Editing an antibody Fv against a CooT family nickel-binding protein

The starting design was an antibody Fv, made of heavy (HC) and light (LC) variable domains, directed at a CooT family nickel-binding protein from Erysipelotrichaceae. All structures and binding outcomes here came from a model, and none was measured.

Target: MCLSTVYRNARLPENIVMKNVMRMEVRGGKLIFTDLMDRKLAVDGVLDSCDLSDSWILIRTKAEDAEGEKKNG

Starting design: VH: EVQLQQSGPELVKPGASVKMSCKASGYTFTKYYTHWVKQKPGQGLEWIGYIEPEDGETKYNEKFKGKATLTSDKSSSTAYMELSSLTSEDSAVYYCARGSSMAYWGQGTLVTVSA VL: DIVMTQSPATLSVTPGDRVSLSCRASQSDIGPIHWYRQKSHESPRLLIKYTFQLQSGIPSRFSGSGSGSDFTLSINSVEPEDVGVYYCQNEEDGRATFGSGTKLEIK

A model of the two together, with the target as the first chain:
Amino acid sequence: MCLSTVYRNARLPENIVMKNVMRMEVRGGKLIFTDLMDRKLAVDGVLDSCDLSDSWILIRTKAEDAEGEKKNG
Amino acid sequence: EVQLQQSGPELVKPGASVKMSCKASGYTFTKYYTHWVKQKPGQGLEWIGYIEPEDGETKYNEKFKGKATLTSDKSSSTAYMELSSLTSEDSAVYYCARGSSMAYWGQGTLVTVSA
Amino acid sequence: DIVMTQSPATLSVTPGDRVSLSCRASQSDIGPIHWYRQKSHESPRLLIKYTFQLQSGIPSRFSGSGSGSDFTLSINSVEPEDVGVYYCQNEEDGRATFGSGTKLEIK
Repeated sequence: MCLSTVYRNARLPENIVMKNVMRMEVRGGKLIFTDLMDRKLAVDGVLDSCDLSDSWILIRTKAEDAEGEKKNG
Repeated sequence: EVQLQQSGPELVKPGASVKMSCKASGYTFTKYYTHWVKQKPGQGLEWIGYIEPEDGETKYNEKFKGKATLTSDKSSSTAYMELSSLTSEDSAVYYCARGSSMAYWGQGTLVTVSA
Repeated sequence: DIVMTQSPATLSVTPGDRVSLSCRASQSDIGPIHWYRQKSHESPRLLIKYTFQLQSGIPSRFSGSGSGSDFTLSINSVEPEDVGVYYCQNEEDGRATFGSGTKLEIK
């Protein structure tokens, strides 16, 4: 119930990056997800939104934040 | 059904340019990166770059800057790659692929550069 | 400037063997790894995405593991149809970097 599904760019089944995620950390410009099995996945992207009640996390892996250019707008 | 249909083989002379296409169907073209990948005969895969069709943004492997130009046409759901100043080193199969996890690939376009 | 080095370059096995294909990055904490198999005269086929996820339609004998700079594709019981060249691919800042490839042969 407290486990999140991480989606990339759109909340579609084919966009699932990782299931059963217990932890998200921000390190060195990356997001690091840890699941129930203590497996870790580093993704180069930014948090777009999440819903703690529905247990999902949406990230964007387009490097707009890392590049800085488009976030100005 | 997701499909990427690439244009046919090209036989071209050194110094010329060639433009190939990759027509997408079965998905929303603007929601995914389209990547381009080079494979010389008997060799491995080499990433050329991507285009994001929604806004036309591109990113290139530094090796291919000045060699490859990526464009797209939203209305026809088609990605394009142009290779300029062709040499024998450009003879290869060129693939397009959808998304960063590249679950769907085109069939490849063979380019042969022959004097 | 990420370099993905795969080892061994060629692996000759007997059907039923358990095999492990190594993919090593030149930097630590790289982004996710995707794995592909390419058979002769075909486009690459995605096997594993995001380091651990088996792609739909791929047999469960394939699995992915690793983190940091060291990643592994495992086949727990090789079948003759598994012949081909295997590539890992790192995803970093929108960029894709393919590994050097491992050719799997049946002997």

Numbering runs sequentially along each chain, and residues without an HC or LC label belong to the target.

The LC made most of the initial contacts. In CDR-L2, LC Tyr50 rested on Val17, LC Phe52 lay against Met18, Arg39, Lys40 and Leu41, and LC Gln53 hydrogen-bonded to the backbone of Ile16 and Val17. In CDR-L3, LC Glu91 and LC Glu92 formed salt bridges with Arg8 and Lys30, and the LC Asp93 backbone bonded to Asp44, although that residue's charge lay close to both LC Glu92 and LC Asp93. HC Tyr32 hydrogen-bonded to Glu14, whose backbone was held by LC Lys49 of the framework. Each design was compared with the baseline, meaning the best design up to that point.

Design 1. The edit was HC lysine 31 to aspartate, at a CDR-H1 position with no stable target contact. The predicted interface was better than the starting one, and this design became the baseline. The pose shifted, and HC Asp31 brushed Lys70, Lys71 and Asn72. Removing a positive charge beside this lysine-rich tail of the target probably eased repulsion.

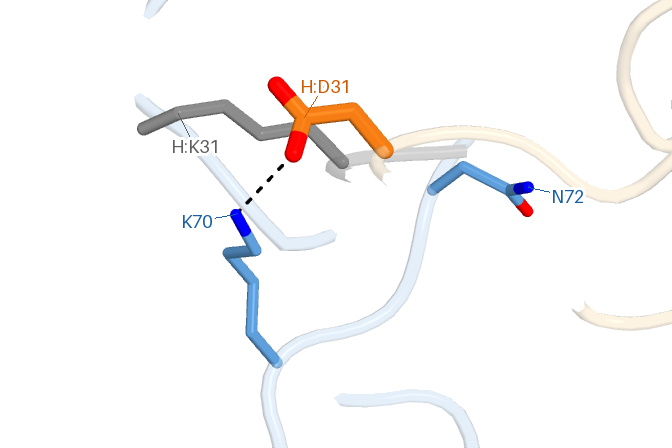
HC lysine 31 to aspartate near target Lys70 and Asn72, with the old side chain gray, the new one orange and target residues blue. The close-ups each come from a single predicted structure, whose polar contacts are dashed; the description keeps to bonds found in a majority of the models.

Design 2. HC alanine 103 to leucine, in CDR-H3, was paired with LC aspartate 29 to glutamate, in CDR-L1. The alanine had no lasting contact, and the aspartate grazed Lys30. This binder was predicted to bind more weakly than the baseline and was dropped. The pose moved, but neither new residue gained a partner, so the contacts did not explain the decline.

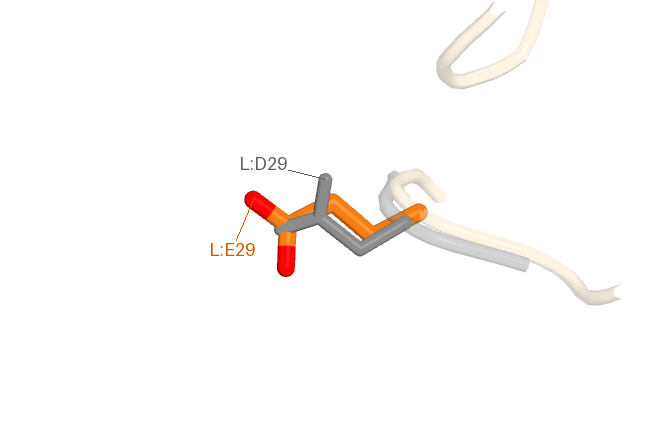
LC aspartate 29 to glutamate, with no target residue near enough to draw.

Design 3. HC serine 100 to leucine and HC serine 101 to threonine, both in CDR-H3, accompanied LC aspartate 29 to glutamate. Both serines lightly touched Gly73, the first also reached Arg8, and the aspartate grazed Lys30. The complex was predicted to be tighter than the baseline, and all three edits were kept. HC Leu100 made light contact with Arg8, Asn9, Thr61 and the tail from Lys71 to Gly73. HC Thr101 hydrogen-bonded to the Gly73 backbone, LC Glu29 formed a salt bridge with Arg27, and HC Tyr32 packed against Glu14. Fuller coverage of the tail may have helped, though no edit could be credited individually.

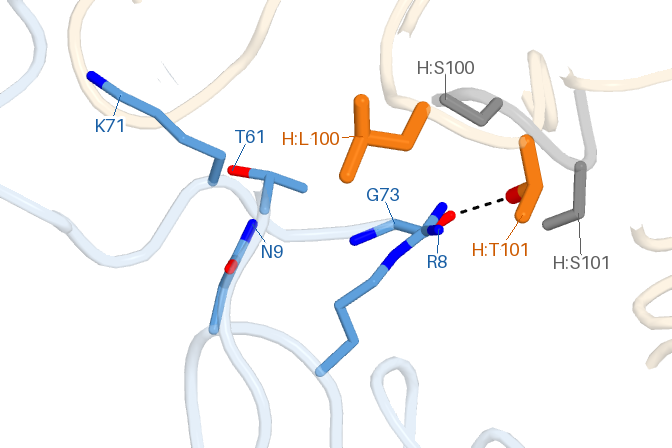
HC serine 100 to leucine and HC serine 101 to threonine beside target Arg8, Asn9, Thr61, Lys71 and Gly73.

Design 4. The edits were LC glycine 31 to threonine, in CDR-L1, and LC tyrosine 50 to histidine. The glycine skimmed Lys30 and Ala42, while the tyrosine lay against Arg8 and Val17 and hydrogen-bonded to Arg8. The modelled interface was far worse than the baseline's, and both edits were discarded. LC His50 retained only Val17, and LC Thr31 brushed Leu41 and Ala42. The pose shifted, bringing LC Ile30 onto Lys40 and Leu41 but breaking the Arg27 salt bridge. A side chain in place of glycine may have strained the loop, or histidine may have been too polar for its site.

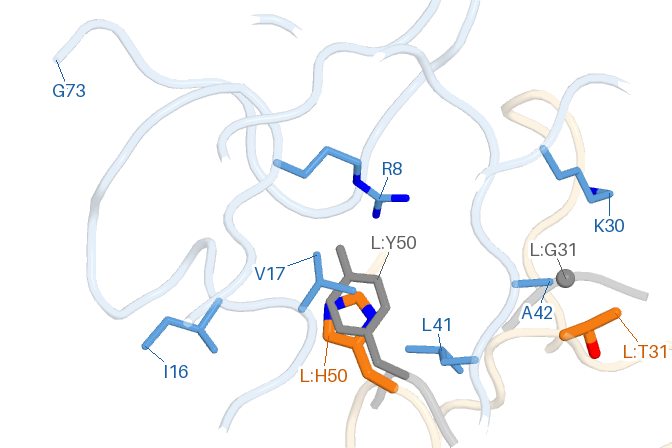
LC tyrosine 50 to histidine and LC glycine 31 to threonine, with target Arg8, Val17, Lys30, Leu41 and Ala42.

Design 5. This design combined HC threonine 30 to alanine, HC arginine 98 to tyrosine and LC proline 32 to glutamate. The CDR-H1 threonine had no regular contact, the CDR-H3 arginine formed a salt bridge with Glu14, and the CDR-L1 proline lightly touched Leu41, Ala42 and Val43. Predicted binding was much weaker than the baseline's, and the edits were dropped. The model could not place the binder reliably, so no new contacts could be read. Replacing a rigid proline with a charge beside a hydrophobic strand was one plausible cause.

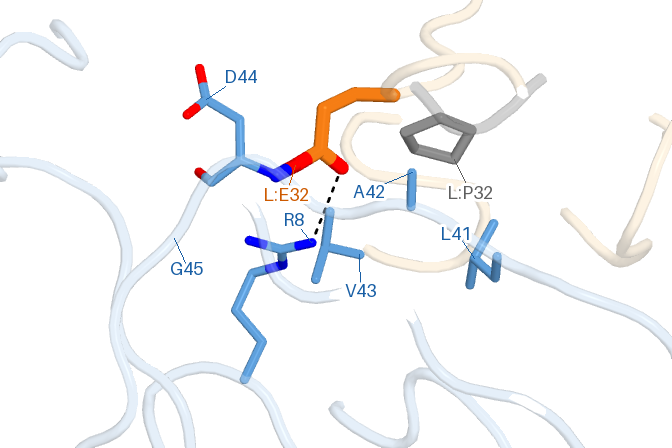
LC proline 32 to glutamate near target Arg8 and the stretch from Leu41 to Gly45.

Design 6. LC tyrosine 50 to methionine changed the residue that contacted Arg8 and Val17. The complex was expected to hold about as tightly as the baseline, which stayed in place. LC Met50 kept Val17 and lost Arg8, and in the shifted pose LC Pro32 settled against Val43. Hydrophobic packing seemed to matter more here than the hydrogen bond, whose loss alone was therefore unlikely to explain design 4.

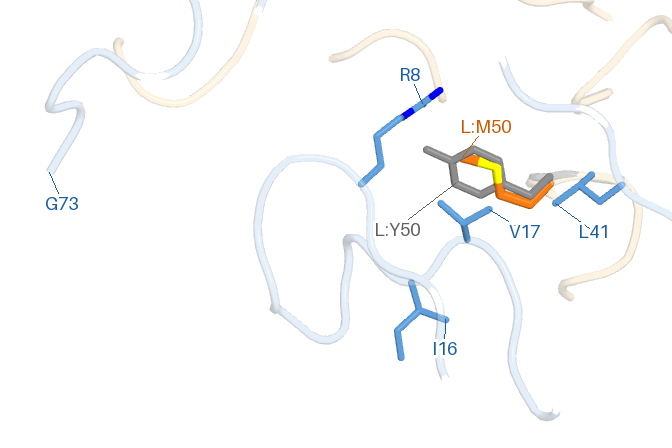
LC tyrosine 50 to methionine among target Arg8, Ile16, Val17 and Leu41.

Design 7. HC glutamate 54 to proline, in CDR-H2, came with LC aspartate 93 to glutamate. The first position had no steady partner, and the second bonded to Asp44 through its backbone. The computed interface roughly matched the baseline's, and neither edit was kept. HC Pro54 also found no partner, LC Glu93 preserved the bond, and HC Leu100 packed against Arg8. A backbone bond can survive a side-chain swap, which probably made the LC edit easy to tolerate.

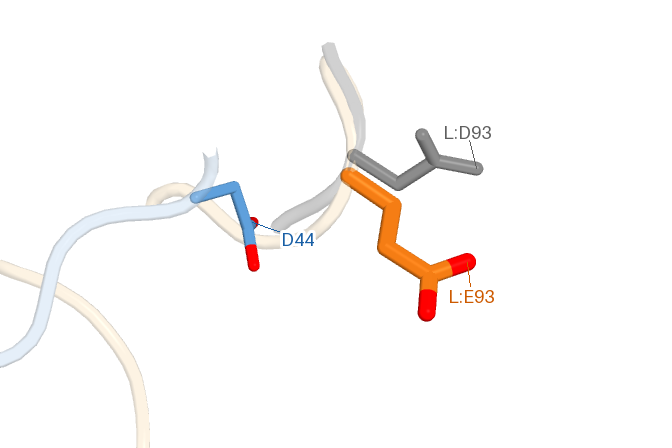
LC aspartate 93 to glutamate beside target Asp44.

Design 8. The edits were HC tyrosine 33 to leucine, in CDR-H1, and LC isoleucine 30 to phenylalanine, in CDR-L1. The tyrosine just reached Thr61, and the isoleucine just reached Lys30 and Ala42. This binder was predicted to bind more strongly and became the baseline. HC Leu33 packed against Lys71, while LC Phe30 lay across Ile32, Lys40, Leu41 and Ala42 and made a backbone-to-backbone hydrogen bond with Ala42. LC Tyr50 gained Leu41, whereas LC Phe52 lost Lys40 and Leu41, and the Arg27 salt bridge disappeared. A broad ring probably suited the largely nonpolar strand surface, but the HC edit may have shared in the gain.

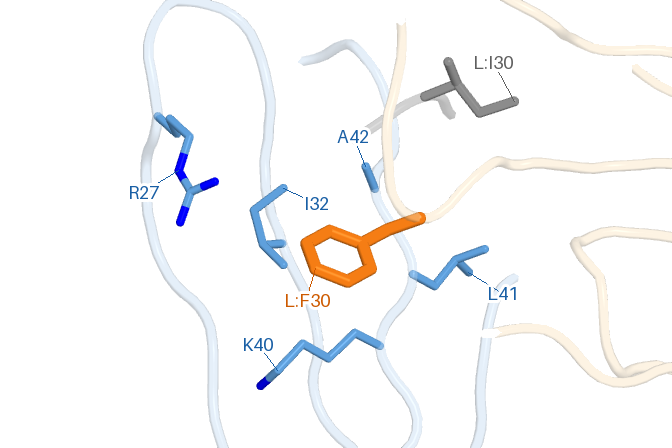
LC isoleucine 30 to phenylalanine by target Ile32, Lys40, Leu41 and Ala42, with the old binder overlaid on the new pose.

Design 9. HC glutamate 52 to aspartate shortened a CDR-H2 residue that packed against Lys71 and formed a salt bridge with it. The modelled complex was about as tight as the baseline, so the glutamate stayed. HC Asp52 kept both interactions but sat near the like charge of Glu69, and the HC Thr30 backbone bonded to Lys71. Either acid apparently served this lysine.

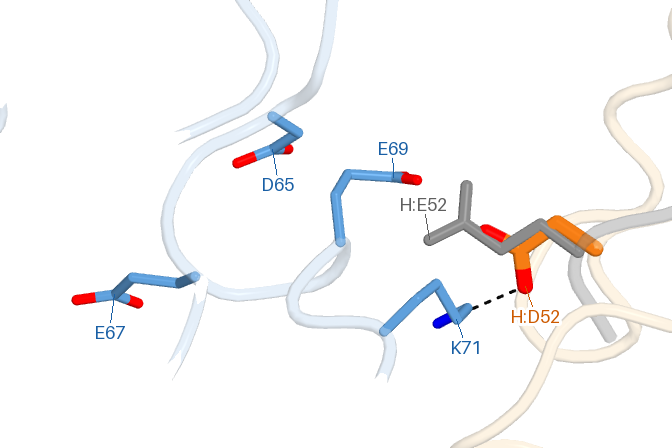
HC glutamate 52 to aspartate with target Asp65, Glu67, Glu69 and Lys71.

Design 10. The edit was HC leucine 100 to tyrosine. The leucine packed against Arg8, Lys71, Asn72 and Gly73, and its backbone bonded to that of Asn72. The predicted interface was about equal to the baseline's, and the edit was not adopted. HC Tyr100 kept the packing on Arg8 and Asn72 and hydrogen-bonded to Thr61, while HC Glu52 gained a salt bridge with Lys62. These gains seemingly offset the lost tail contacts.

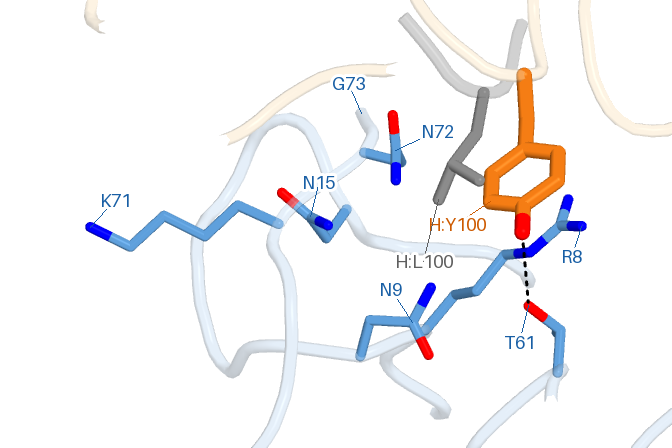
HC leucine 100 to tyrosine amid target Arg8, Thr61, Lys71, Asn72 and Gly73.

Design 11. HC aspartate 31 to leucine replaced a residue whose backbone bonded to that of Asn72. This binder was computed to bind about as strongly as the baseline and was set aside. HC Leu31 only skimmed Glu69, Lys70 and Lys71. HC Tyr32 stopped packing on Glu14, and HC Thr101 gained a backbone bond with Gly73. Since a neutral residue did as well, design 1 had probably benefited more from losing lysine than from gaining an acid.

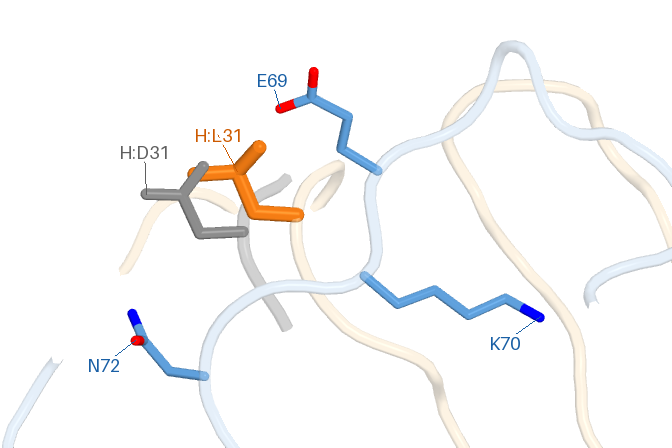
HC aspartate 31 to leucine near target Glu69, Lys70 and Asn72.

Design 12. HC threonine 101 to proline was combined with LC phenylalanine 30 to isoleucine. The threonine bonded to the Gly73 backbone, and the phenylalanine covered Ile32 and Lys40 through Ala42. The complex was predicted to be looser than the baseline, and both edits were rejected. HC Pro101 had no stable contact, and LC Ile30 only grazed Ala42. The pose shifted, restoring the Arg27 salt bridge but weakening the hold on Glu14 and Leu41. Losing the ring was a likely cause, although proline could also have distorted CDR-H3.

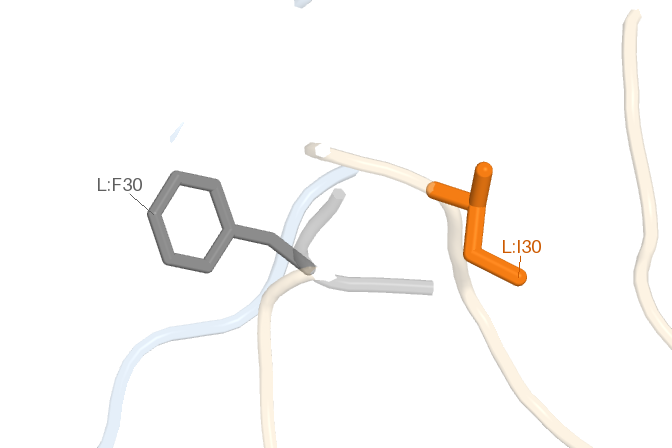
LC phenylalanine 30 to isoleucine, with the old binder overlaid on the new pose and no target residue near enough to draw.

Design 13. HC aspartate 55 to leucine removed a CDR-H2 charge lying close to the similarly charged Glu67. The modelled interface was on a par with the baseline's, so the aspartate remained. HC Leu55 brushed Glu67, and LC Gln53 bonded to the Val17 backbone. The repulsion had probably cost little, perhaps because water screened it.

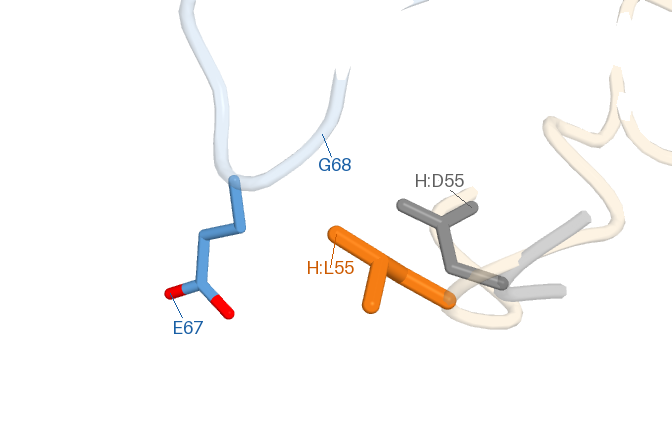
HC aspartate 55 to leucine beside target Glu67 and Gly68.

Design 14. HC threonine 101 to leucine altered the residue bonded to the Gly73 backbone. Expected binding was about as strong as the baseline's, and the edit was not kept. HC Leu101 packed against Gly73 instead, while Glu14 lost its salt bridge with HC Arg98 and its packing with HC Tyr32. The threonine's hydrogen bond thus appeared replaceable.

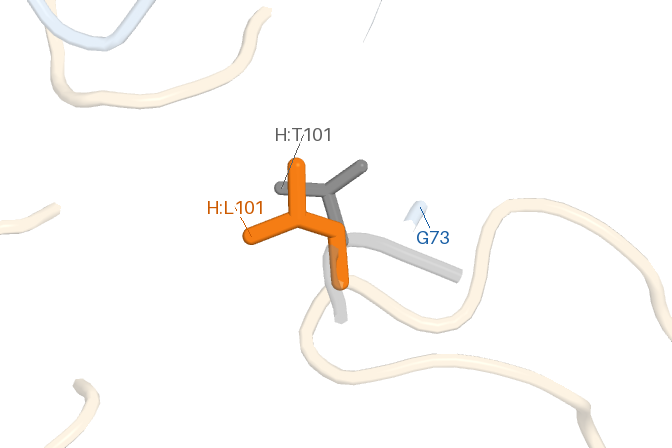
HC threonine 101 to leucine next to target Gly73.

Design 15. HC arginine 98 to lysine changed the salt-bridge partner of Glu14. The complex was predicted to be about as tight as the baseline, which was retained. HC Lys98 made no steady contact, suggesting that the bridge contributed little and that its loss alone did not explain design 5.

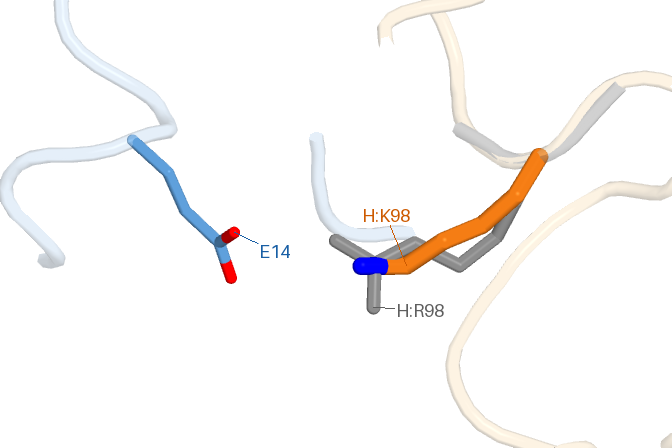
HC arginine 98 to lysine near target Glu14.

Design 16. The edit was LC tyrosine 50 to arginine, where the tyrosine bonded to Arg8 and packed against Val17 and Leu41. The predicted interface was far worse than the baseline's, and the edit was discarded. LC Arg50 kept that packing, bonded to the backbone of Ile16 and Val17, and formed a salt bridge with Glu69, but it also placed a positive charge beside Arg8. The pose shifted, and Glu14 lost contacts with HC Tyr32, HC Arg98 and LC Lys49. Given that neutral methionine was tolerated, repulsion in a partly hydrophobic site probably outweighed the new bonds.

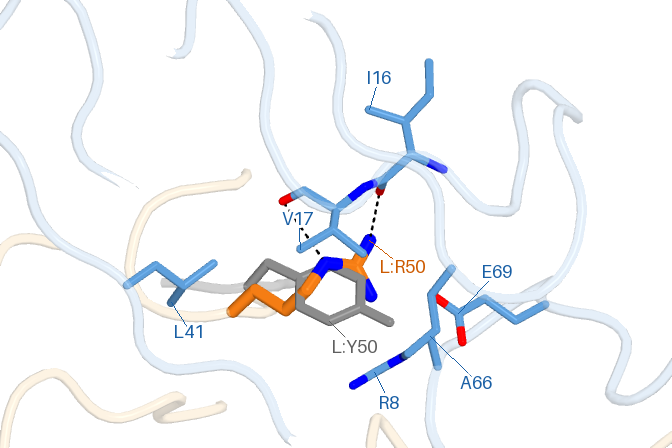
LC tyrosine 50 to arginine with target Arg8, Ile16, Val17, Leu41 and Glu69.

Design 17. The edits were HC tyrosine 32 to phenylalanine, LC glutamate 29 to asparagine and LC glutamate 92 to arginine. The tyrosine bonded to Glu14 and packed against it, Asn72 and Gly73. LC Glu29 grazed Ala42, and LC Glu92 paired with Lys30. This binder was predicted to bind more weakly than the baseline and was dropped. HC Phe32 kept only Asn72, LC Asn29 still grazed Ala42, and LC Arg92 faced Lys30 with a like charge. The missing hydroxyl, the charge reversal or both could have been responsible.

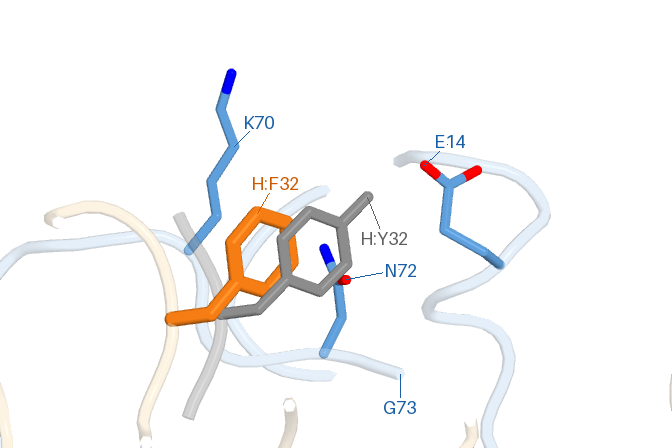
HC tyrosine 32 to phenylalanine with target Glu14, Lys70, Asn72 and Gly73.

The best design overall was design 8, which had a confidently modelled interface and was predicted to be far better than the start. It carried HC Asp31, HC Leu33, HC Leu100, HC Thr101, LC Glu29 and LC Phe30.

Final design: VH: EVQLQQSGPELVKPGASVKMSCKASGYTFTDYLTHWVKQKPGQGLEWIGYIEPEDGETKYNEKFKGKATLTSDKSSSTAYMELSSLTSEDSAVYYCARGLTMAYWGQGTLVTVSA VL: DIVMTQSPATLSVTPGDRVSLSCRASQSEFGPIHWYRQKSHESPRLLIKYTFQLQSGIPSRFSGSGSGSDFTLSINSVEPEDVGVYYCQNEEDGRATFGSGTKLEIK

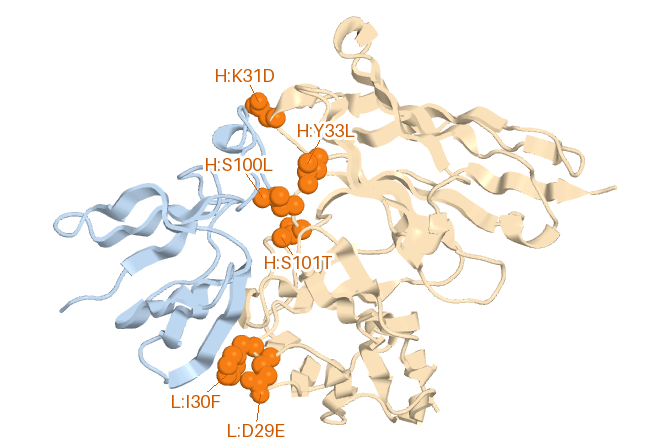
The whole final complex, with the target pale blue, the binder pale orange and side chains that differ from the start shown as orange spheres.

For this target, the predictions favored nonpolar packing on the strands and the neighboring loop. That meant an aromatic ring at LC 30 over Ile32 and Lys40 through Ala42, tyrosine or methionine at LC 50 against Val17, and the unchanged LC Phe52 on Met18 and Arg39. Along the tail, they favored aspartate or leucine over lysine at HC 31, and accepted either acid at HC 52, leucine or tyrosine at HC 100, and threonine or leucine at HC 101, with HC Leu33 resting on Lys71. The best design also kept HC Tyr32 on Glu14 and the acids at LC 91 and LC 92 opposite Arg8 and Lys30, though none was tested alone.

The clearest thing to avoid was a positive charge at LC 50, beside Arg8. Arginine at LC 92, histidine at LC 50, threonine at LC 31, glutamate at LC 32 and proline at HC 101 were also suspect, but each was tried only alongside other edits. Additional polar contacts did not ensure better predicted binding, least of all when they came with a like charge next to one of the target's basic residues.